# Variants of a nanobody against a Lar family protein

The target was a Lar family restriction alleviation protein from Actinomycetota.

Target sequence: MGIGSATPSAFDAECELCEAAKTTEWFFEDDVCWVAECEACGTPMVVWKRHDPNPPEEIRAVLLDRLDEAVTAYYRYEHRVDENMRSIPTHYHAHARPRGAFYGHGQRRA

Starting nanobody, numbered sequentially along the chain: QLQLVESGGGLVQAGGSLRLSCTASGSNYYMGWFRQGPGKEREFVASINVSGSLTYYVDSVKGRFTISRDNAKNTLYLQMNSLKSEDTAVYYCAAREILGGYEFNHWGKGTRVTVSS

The two are predicted to dock like this:
């Protein structure tokens, strides 16, 4: 289980994912990642706690497992994993989006 | 208290197949199979995430074993093909809570698989 990195941890004060402001509901946090609702998308997202676009495969697996857990627990749709980092290509994150759609607004479980 | 009940173990000839089942008393768990052979420590065999979309296997079973789950029935499966004598073990169903620690903390009592030559 290699959930930490021995390489230099990167942090960028200008990166909002490094800042990690809790402006939405956070479903999970540990020393590797956090998982929260993406306000713009209405879907959960997982964010690696490193300013680096490329997690090692063992870390990526852990991140995607946490994302799967959150979407299953809190959202009512069948999902697909979207690893396209669009506007923040320098900091790994992924969304669990509804199959056949991009946005998940209104699809939280009660 | 989550309860896990394995079934499907038995005696099978080398090269044969067997399917294990594990019924869980609750839903939304990360699940897996472990095994313990004679005189050995318990070892990881396979795991599957909550949705069933991601699976992991120990190298010695890749291509021969398939883990799957049916969440409507709260049931975990392990399809074991091309069985070898070294697969002889007690097989345990295991689970952990989601959104918490990484260690499996719920265990079944196990089902014995014996592979004869």
């Amino acid at each position: 289980m290699g959930i930490g990195s021995a390489t230099p941890s990167a942090f960028d004060a200008e990166c909002e994912l490094c800042e990690a402001a809790k402006t939405t509901e956070w479903f999970f946090e540990d020393d590797v990642c956090w998982v929260a609702e993406c306000e713009a998308c209405g879907t959960p997202m997982v964010v690696w706690k490193r300013h680096d676009p490329n997690p090692p495969e063992e870390i990526r697996a852990v991140l995607l497992d946490r994302l799967d857990e959150a979407v299953t627990a809190y959202y009512r749709y069948e999902h697909r994993v979207d690893e396209n980092m669009r506007s923040i290509p320098t900091h790994y994150h992924a969304h669990a989006r509804p199959r056949g759609a991009f946005y998940g607004h209104g699809q939280r479980r009660a | 208290q989550l309860q896990l009940v394995e079934s499907g173990g038995g005696l099978v000839q080398a090269g044969g197949s067997l399917r294990l089942s594990c019924t869980a008393s609750g839903s939304n768990y990360y699940m897996g199979w472990f095994r313990q052979g004679p005189g050995k420590e318990r070892e990881f065999v396979a795991s599957i995430n909550v949705s069933g979309s991601l699976t992991y296997y120990v190298d010695s079973v890749k291509g021969r074993f398939t883990i799957s789950r049916d969440n409507a029935k709260n049931t975990l499966y392990l399809q074991m093909n091309s069985l070898k004598s070294e697969d002889t073990a007690v097989y345990y169903c295991a689970a952990r809570e989601i959104l918490g620690g990484y260690e499996f903390n719920h265990w079944g009592k196990g089902t014995r698989v014996t592979v004869s030559s």

All structures and outcomes were computed, and none was measured by experiment.

## 1. Tyr30 to Arg and Asn49 to Ser

The binder was changed by Tyr30 to Arg and Asn49 to Ser, and what followed was a large predicted enhancement of binding. Tyr30 had hydrogen-bonded to target Asp65, whereas Arg30 formed a salt bridge with it. The smaller Ser49 preserved a hydrogen bond to target Asp68, and binder Ser53 and Tyr102 gained bonds to target Asp68 and Arg66, respectively. Charge pairing plausibly helped, although neither mutation was tested alone. This variant became the parent.

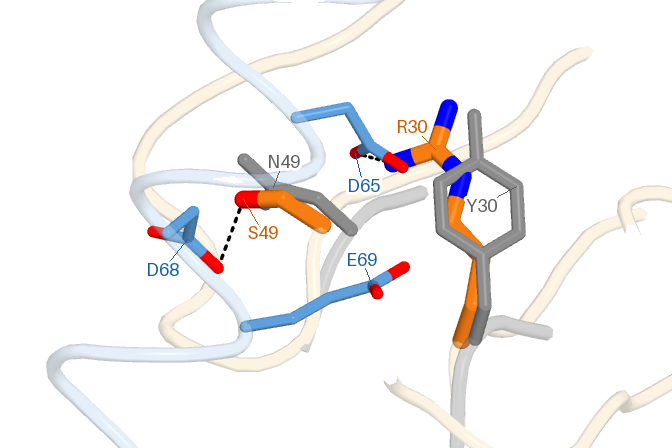
Tyr30 to Arg and Asn49 to Ser, with old side chains gray, new ones orange, and target Asp65, Asp68 and Glu69 blue. Only one of the repeated predictions is pictured each time, with dashes for its possible hydrogen bonds; the discussion ignores those that don't recur across predictions.

## 2. Ser53 to Leu

Predicted affinity following Ser53 to Leu turned out higher. Leucine gave up the hydrogen bond to target Asp68 and rested against target His79. Binder Val50 gained contact with target Asp68 and Glu69, while Tyr102 lost its bond to target Arg66. The added packing apparently outweighed the polar losses, and Leu53 was carried forward.

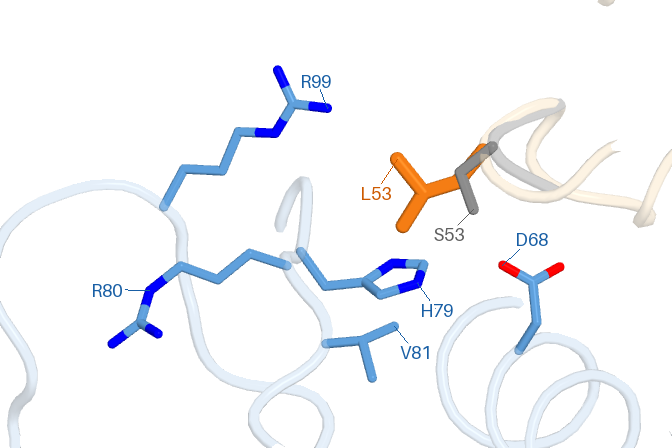
Ser53 to Leu beside target Asp68 and His79.

## 3. Ser51 to His and Arg96 to Gln

What Ser51 to His and Arg96 to Gln produced was much weaker predicted binding. In the parent, Ser51 hydrogen-bonded to target Asp68 and Arg96 formed a salt bridge with target Glu69. The variant could not be placed reliably, so crowding by histidine and loss of charge remained only possible explanations. The parent was kept.

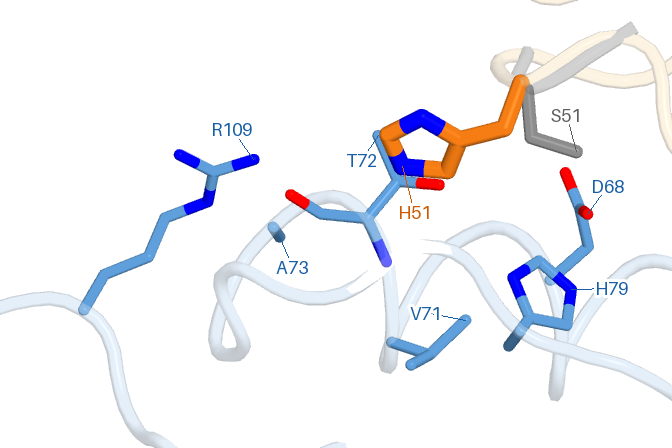
Ser51 to His, laid onto the parent's pose near target Asp68 and Thr72.

## 4. Leu53 to Ser and Gly100 to Asp

Far weaker binding was computed for Leu53 to Ser with Gly100 to Asp, and no dependable complex emerged. The reversion removed the leucine that met target His79, while aspartate added a side chain where Gly100 had made a backbone hydrogen bond to target Arg66. Both may have contributed, and neither was retained.

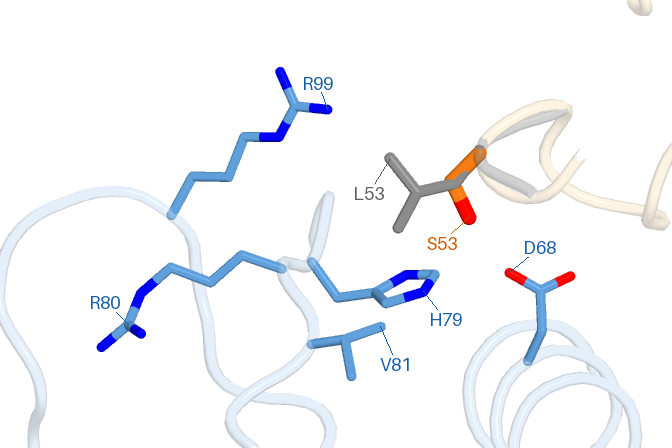
Leu53 to Ser, overlaid on the parent's pose near target Asp68 and His79.

## 5. Ser51 to Tyr and Tyr102 to Asp

When it came to Ser51 to Tyr and Tyr102 to Asp, modelled binding got much worse. Ser51 had bonded to target Asp68, while Tyr102 had bonded to target Asp30 and lain against Val62 and Arg66. Excess bulk at the first site or lost packing at the second could have been responsible, but the rejected variant's placement was uncertain.

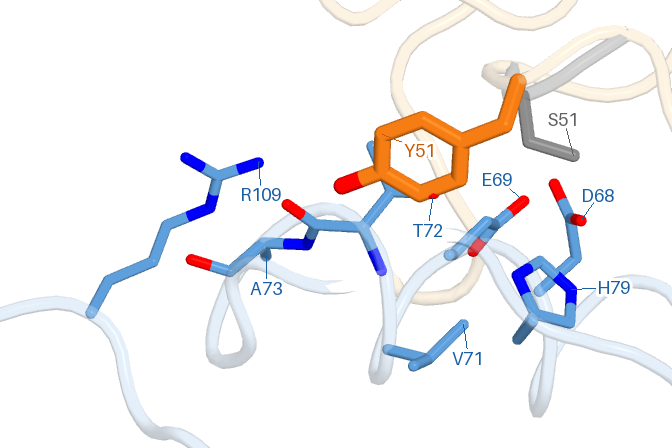
Ser51 to Tyr, superimposed on the parent's pose near target Asp68 and Thr72.

## 6. Arg30 to Glu and Tyr56 to Glu

The binder bearing Arg30 to Glu and Tyr56 to Glu was predicted to engage the target far less tightly than the parent. Both original residues contacted target Asp65, and Tyr56 also bonded to the backbone of target Ala61. Two new carboxylates probably repelled this acidic helix, though no trustworthy structure was obtained. The parent stood.

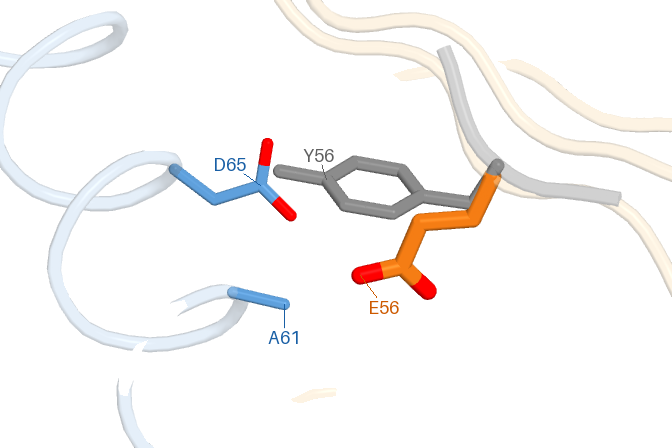
Tyr56 to Glu, laid onto the parent's pose beside target Ala61 and Asp65.

## 7. Ser49 to His

The binder was changed by Ser49 to His alone, and a severe predicted impairment followed. Serine had sat against target Asp68 and hydrogen-bonded to it, as asparagine had earlier. The larger, rigid ring may not have fitted there, although the bound arrangement was unresolved. Ser49 was retained.

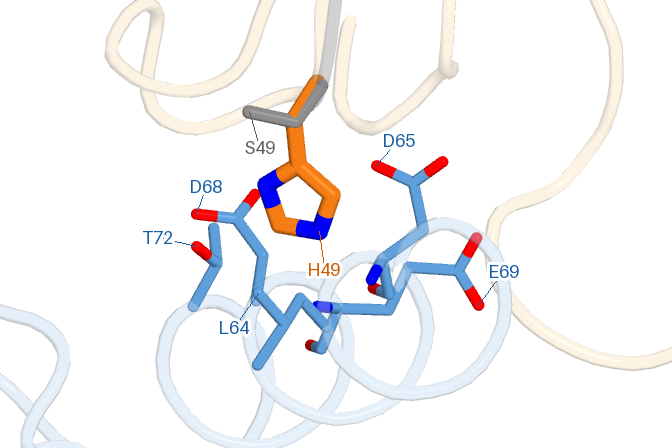
Ser49 to His, overlaid on the parent's pose near target Asp65 and Asp68.

## 8. Val50 to Ser and Tyr56 to Ile

Computed affinity following Val50 to Ser and Tyr56 to Ile turned out lower. Ser50 exchanged valine's packing against target Asp68, Glu69 and Thr72 for additional hydrogen bonds to Asp68 and Thr72. Ile56 lost tyrosine's hold on target Ala61 and Asp65. New links from binder Arg96 to target Asp65 and from binder Tyr102 to target Arg66 seemingly failed to offset the lost packing, and the variant was set aside.

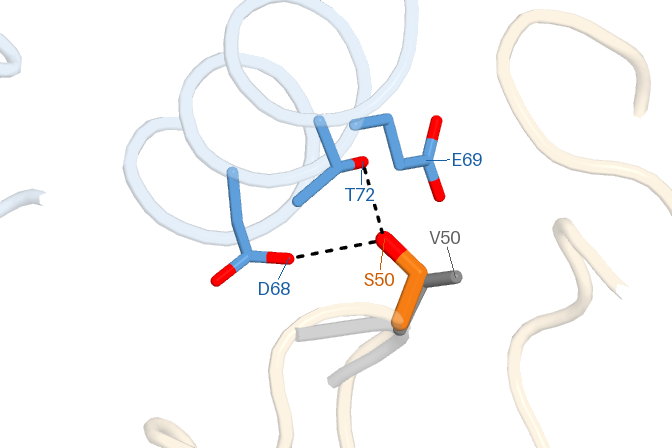
Val50 to Ser beside target Asp68, Glu69 and Thr72.

## 9. Leu54 to Ile

What Leu54 to Ile produced was weaker predicted binding. Both isomers touched target Leu64, and binder Tyr102 even regained its hydrogen bond to target Arg66, so the contacts did not explain the decline. Leucine stayed.

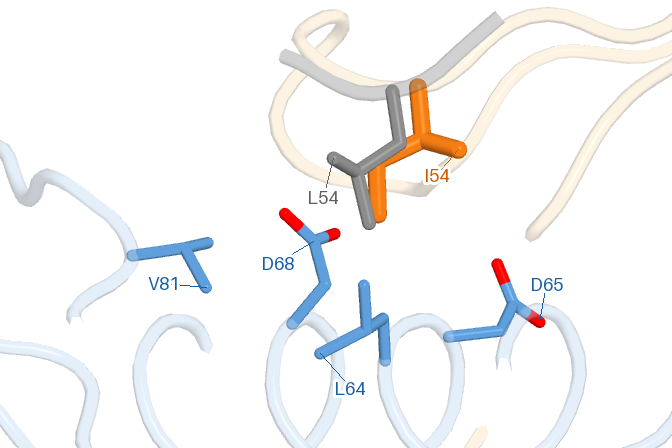
Leu54 to Ile beside target Leu64 and Val81.

## 10. Leu99 to Lys and Tyr102 to Leu

Much weaker binding was computed for Leu99 to Lys with Tyr102 to Leu. Leu99 had nestled among target Phe28, Glu69, Ala70 and Tyr74, a largely nonpolar site likely to disfavor a charged group. Leucine at 102 could not reproduce tyrosine's hydrogen bond to target Asp30. The pair yielded no credible complex and was dropped, with its two effects unseparated.

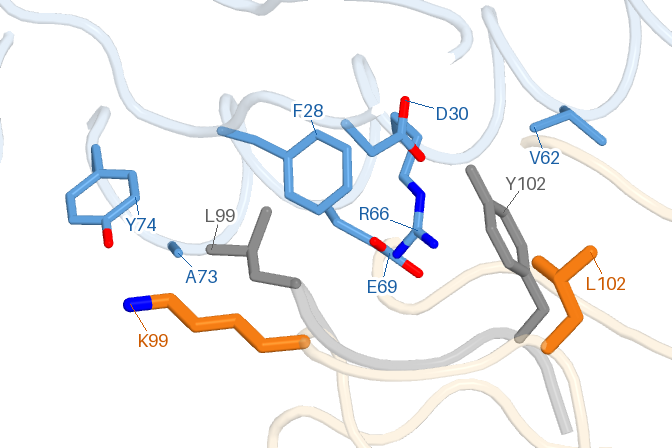
Leu99 to Lys and Tyr102 to Leu, with target Phe28, Asp30, Val62 and Tyr74.

## 11. Gly101 to Pro and Tyr102 to Leu

With Gly101 to Pro and Tyr102 to Leu, predicted binding got better. Leu102 lost the bond to target Asp30 but still lay against Val62 and Arg66. Gly101 had only grazed target Arg66, and proline made no lasting contact, though it may have stiffened the loop. Packing of binder Tyr56 against target Asp65 and of binder Leu99 against target Tyr74 also lapsed, so contacts alone did not account for the gain. This variant became the parent, and its result cast suspicion on Lys99 in variant 10.

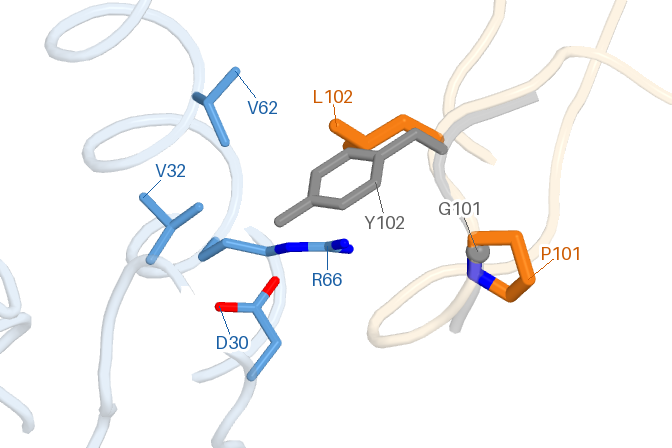
Gly101 to Pro and Tyr102 to Leu, with target Asp30, Val62 and Arg66.

## 12. Arg96 to Tyr and Ile98 to Val

The binder bearing Arg96 to Tyr and Ile98 to Val was modelled as engaging far less tightly than the parent. Val98 preserved isoleucine's contact with target Glu69, but Tyr96 merely brushed that residue, making the lost salt bridge the likelier cause. Binder Val50 also lost some packing, although Tyr56 regained contact with target Asp65. Neither mutation was kept.

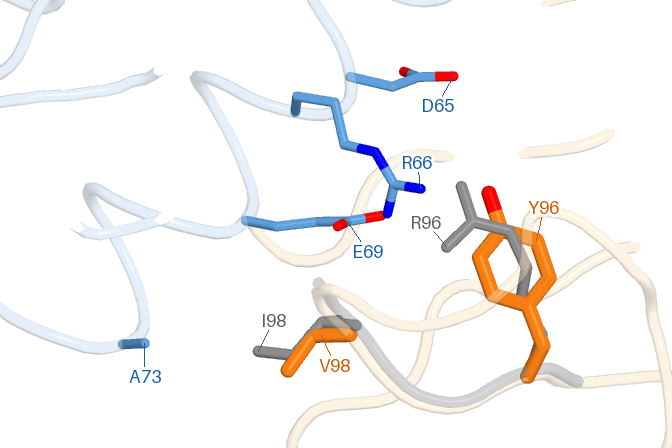
Arg96 to Tyr and Ile98 to Val near target Arg66 and Glu69.

## 13. Leu54 to Ala

The binder was changed by Leu54 to Ala, which impaired predicted binding. Alanine no longer reached target Leu64, and binder Ser49 and Val50 lost some contacts around target Asp68. Leucine was retained. Together with the isoleucine result, this suggested that both its length and its shape mattered.

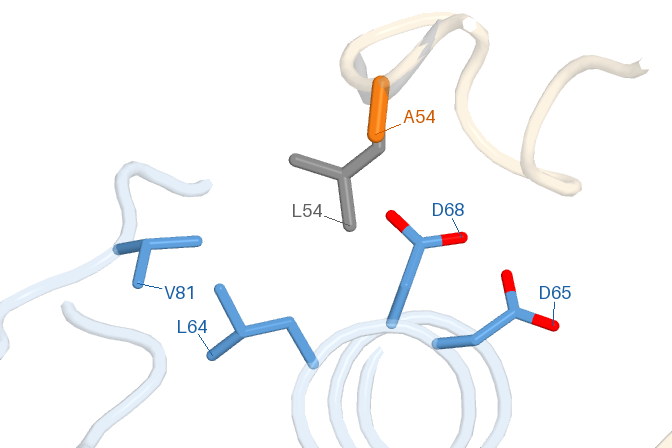
Leu54 to Ala beside target Leu64 and Asp68.

## 14. Val50 to Lys and Arg96 to Asn

Predicted affinity following Val50 to Lys and Arg96 to Asn turned out much lower. The binder sat differently, with Lys50 forming a salt bridge to target Asp68 but lacking valine's backbone hydrogen bond and broader packing. Asn96 lost arginine's pairing with target Glu69. The new salt bridge apparently could not repay these losses, and the parent remained.

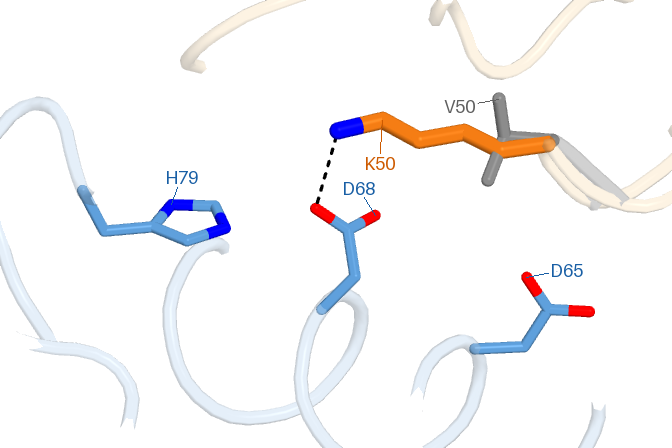
Val50 to Lys near target Asp65, Asp68 and His79, with the parent laid onto the new pose.

## 15. Gly100 to Asp

What Gly100 to Asp produced by itself was far weaker computed binding. Aspartate might have paired with target Arg66, glycine's backbone hydrogen-bond partner, yet no reliable binding mode was found. As in variant 4, the loop may have needed glycine's small size or conformational freedom. Gly100 was kept.

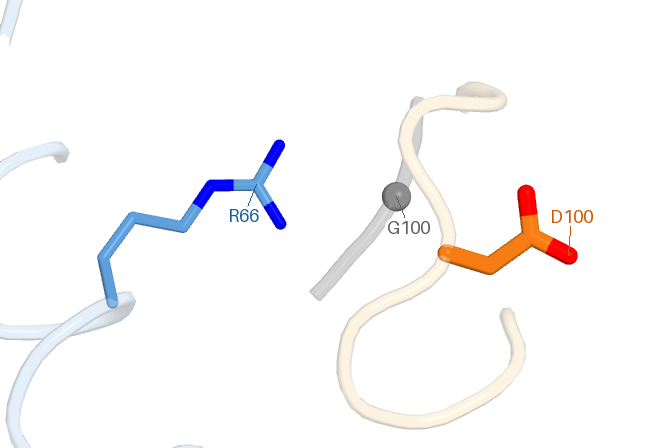
Gly100 to Asp beside target Arg66.

## 16. Asn28 to Thr and Leu102 to Arg

Much weaker binding was computed for Asn28 to Thr with Leu102 to Arg. Asn28 had scarcely reached target Thr72, whereas Leu102 lay against target Val62 and Arg66. Repulsion between the arginines was plausible, but the geometry was too uncertain to confirm it. The variant was discarded.

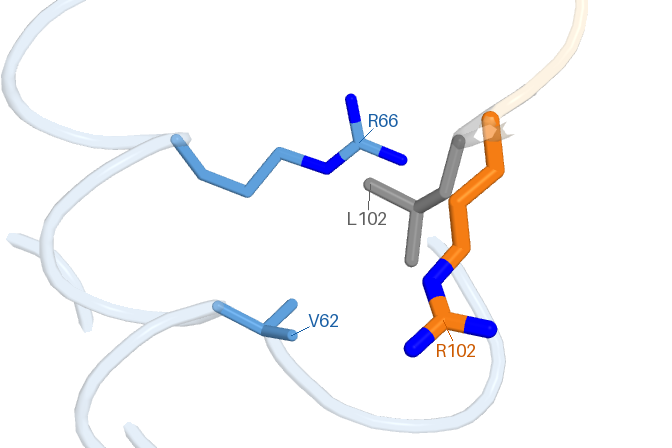
Leu102 to Arg, superimposed on the parent's pose beside target Val62 and Arg66.

## 17. Val50 to Ile

When it came to Val50 to Ile, predicted binding stayed about where it was. Isoleucine reproduced the backbone hydrogen bond to target Asp68 and the packing against Asp68, Glu69 and Thr72. The extra carbon seemed tolerated without benefit, and valine remained.

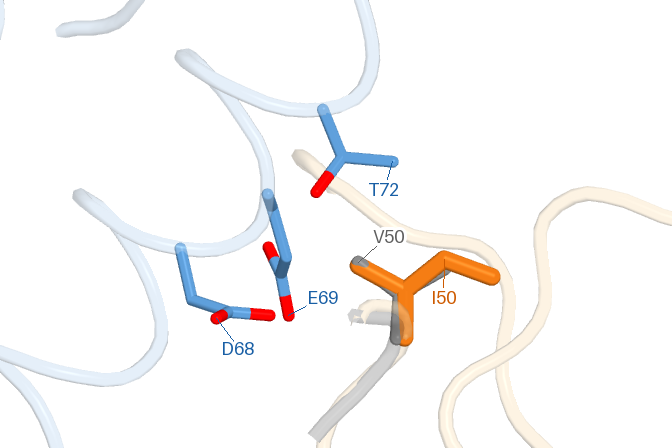
Val50 to Ile beside target Asp68, Glu69 and Thr72.

## 18. Arg96 to Ala and Leu99 to Lys

The binder bearing Arg96 to Ala and Leu99 to Lys was predicted to engage far less tightly than the parent. Ala96 lost the salt bridge to target Glu69. Lys99 kept its backbone bond to that residue and reached target Tyr74, but abandoned leucine's packing against Phe28, Glu69 and Ala70. Binder Arg30 also parted from target Asp65. Both ionic and nonpolar losses probably contributed, and the parent was kept.

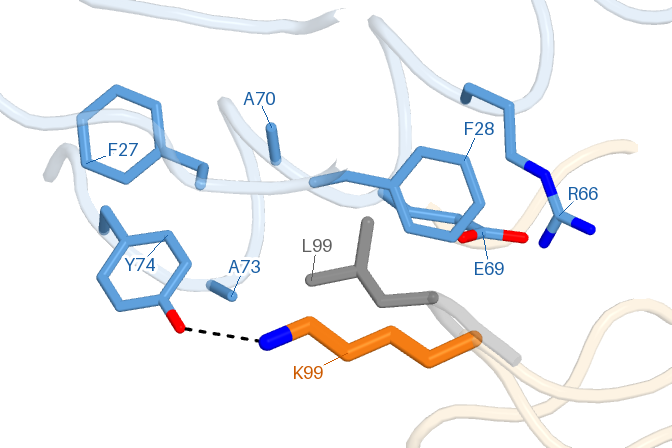
Leu99 to Lys among target Phe28, Glu69, Ala70 and Tyr74.

## The final design and the target's preferences

Variant 11 ranked highest, with a confidently modelled interface and far better predicted binding than the start. It carried Tyr30 to Arg, Asn49 to Ser, Ser53 to Leu, Gly101 to Pro and Tyr102 to Leu.

Final sequence: QLQLVESGGGLVQAGGSLRLSCTASGSNYRMGWFRQGPGKEREFVASISVSGLLTYYVDSVKGRFTISRDNAKNTLYLQMNSLKSEDTAVYYCAAREILGPLEFNHWGKGTRVTVSS

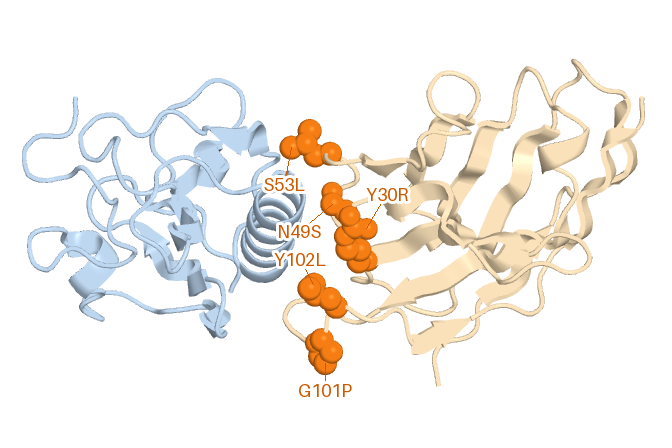
The final complex, with the target pale blue, the binder pale orange and side chains differing from the start as orange spheres.

The predictions favored a binder that complemented the target's acidic helix, with Arg30 and Arg96 paired to target Asp65 and Glu69, and small hydrogen-bonding residues at binder positions 49 and 51 facing target Asp68. Around these they favored nonpolar packing: valine or isoleucine at 50 against target Thr72, Leu53 against target His79, Leu54 against target Leu64, Tyr56 against target Ala61, and Leu99 against target Phe28 and Ala70. Near target Val62 and Arg66, the preferred binder loop combined Gly100, Pro101 and Leu102.

Single mutations argued against histidine at binder position 49, alanine or isoleucine at 54, and aspartate at 100. Less certainly, because the mutations came in pairs, the predictions disfavored acids at 30 and 56, serine or lysine at 50, rings at 51, charges at 99 or 102, and the loss of Arg96.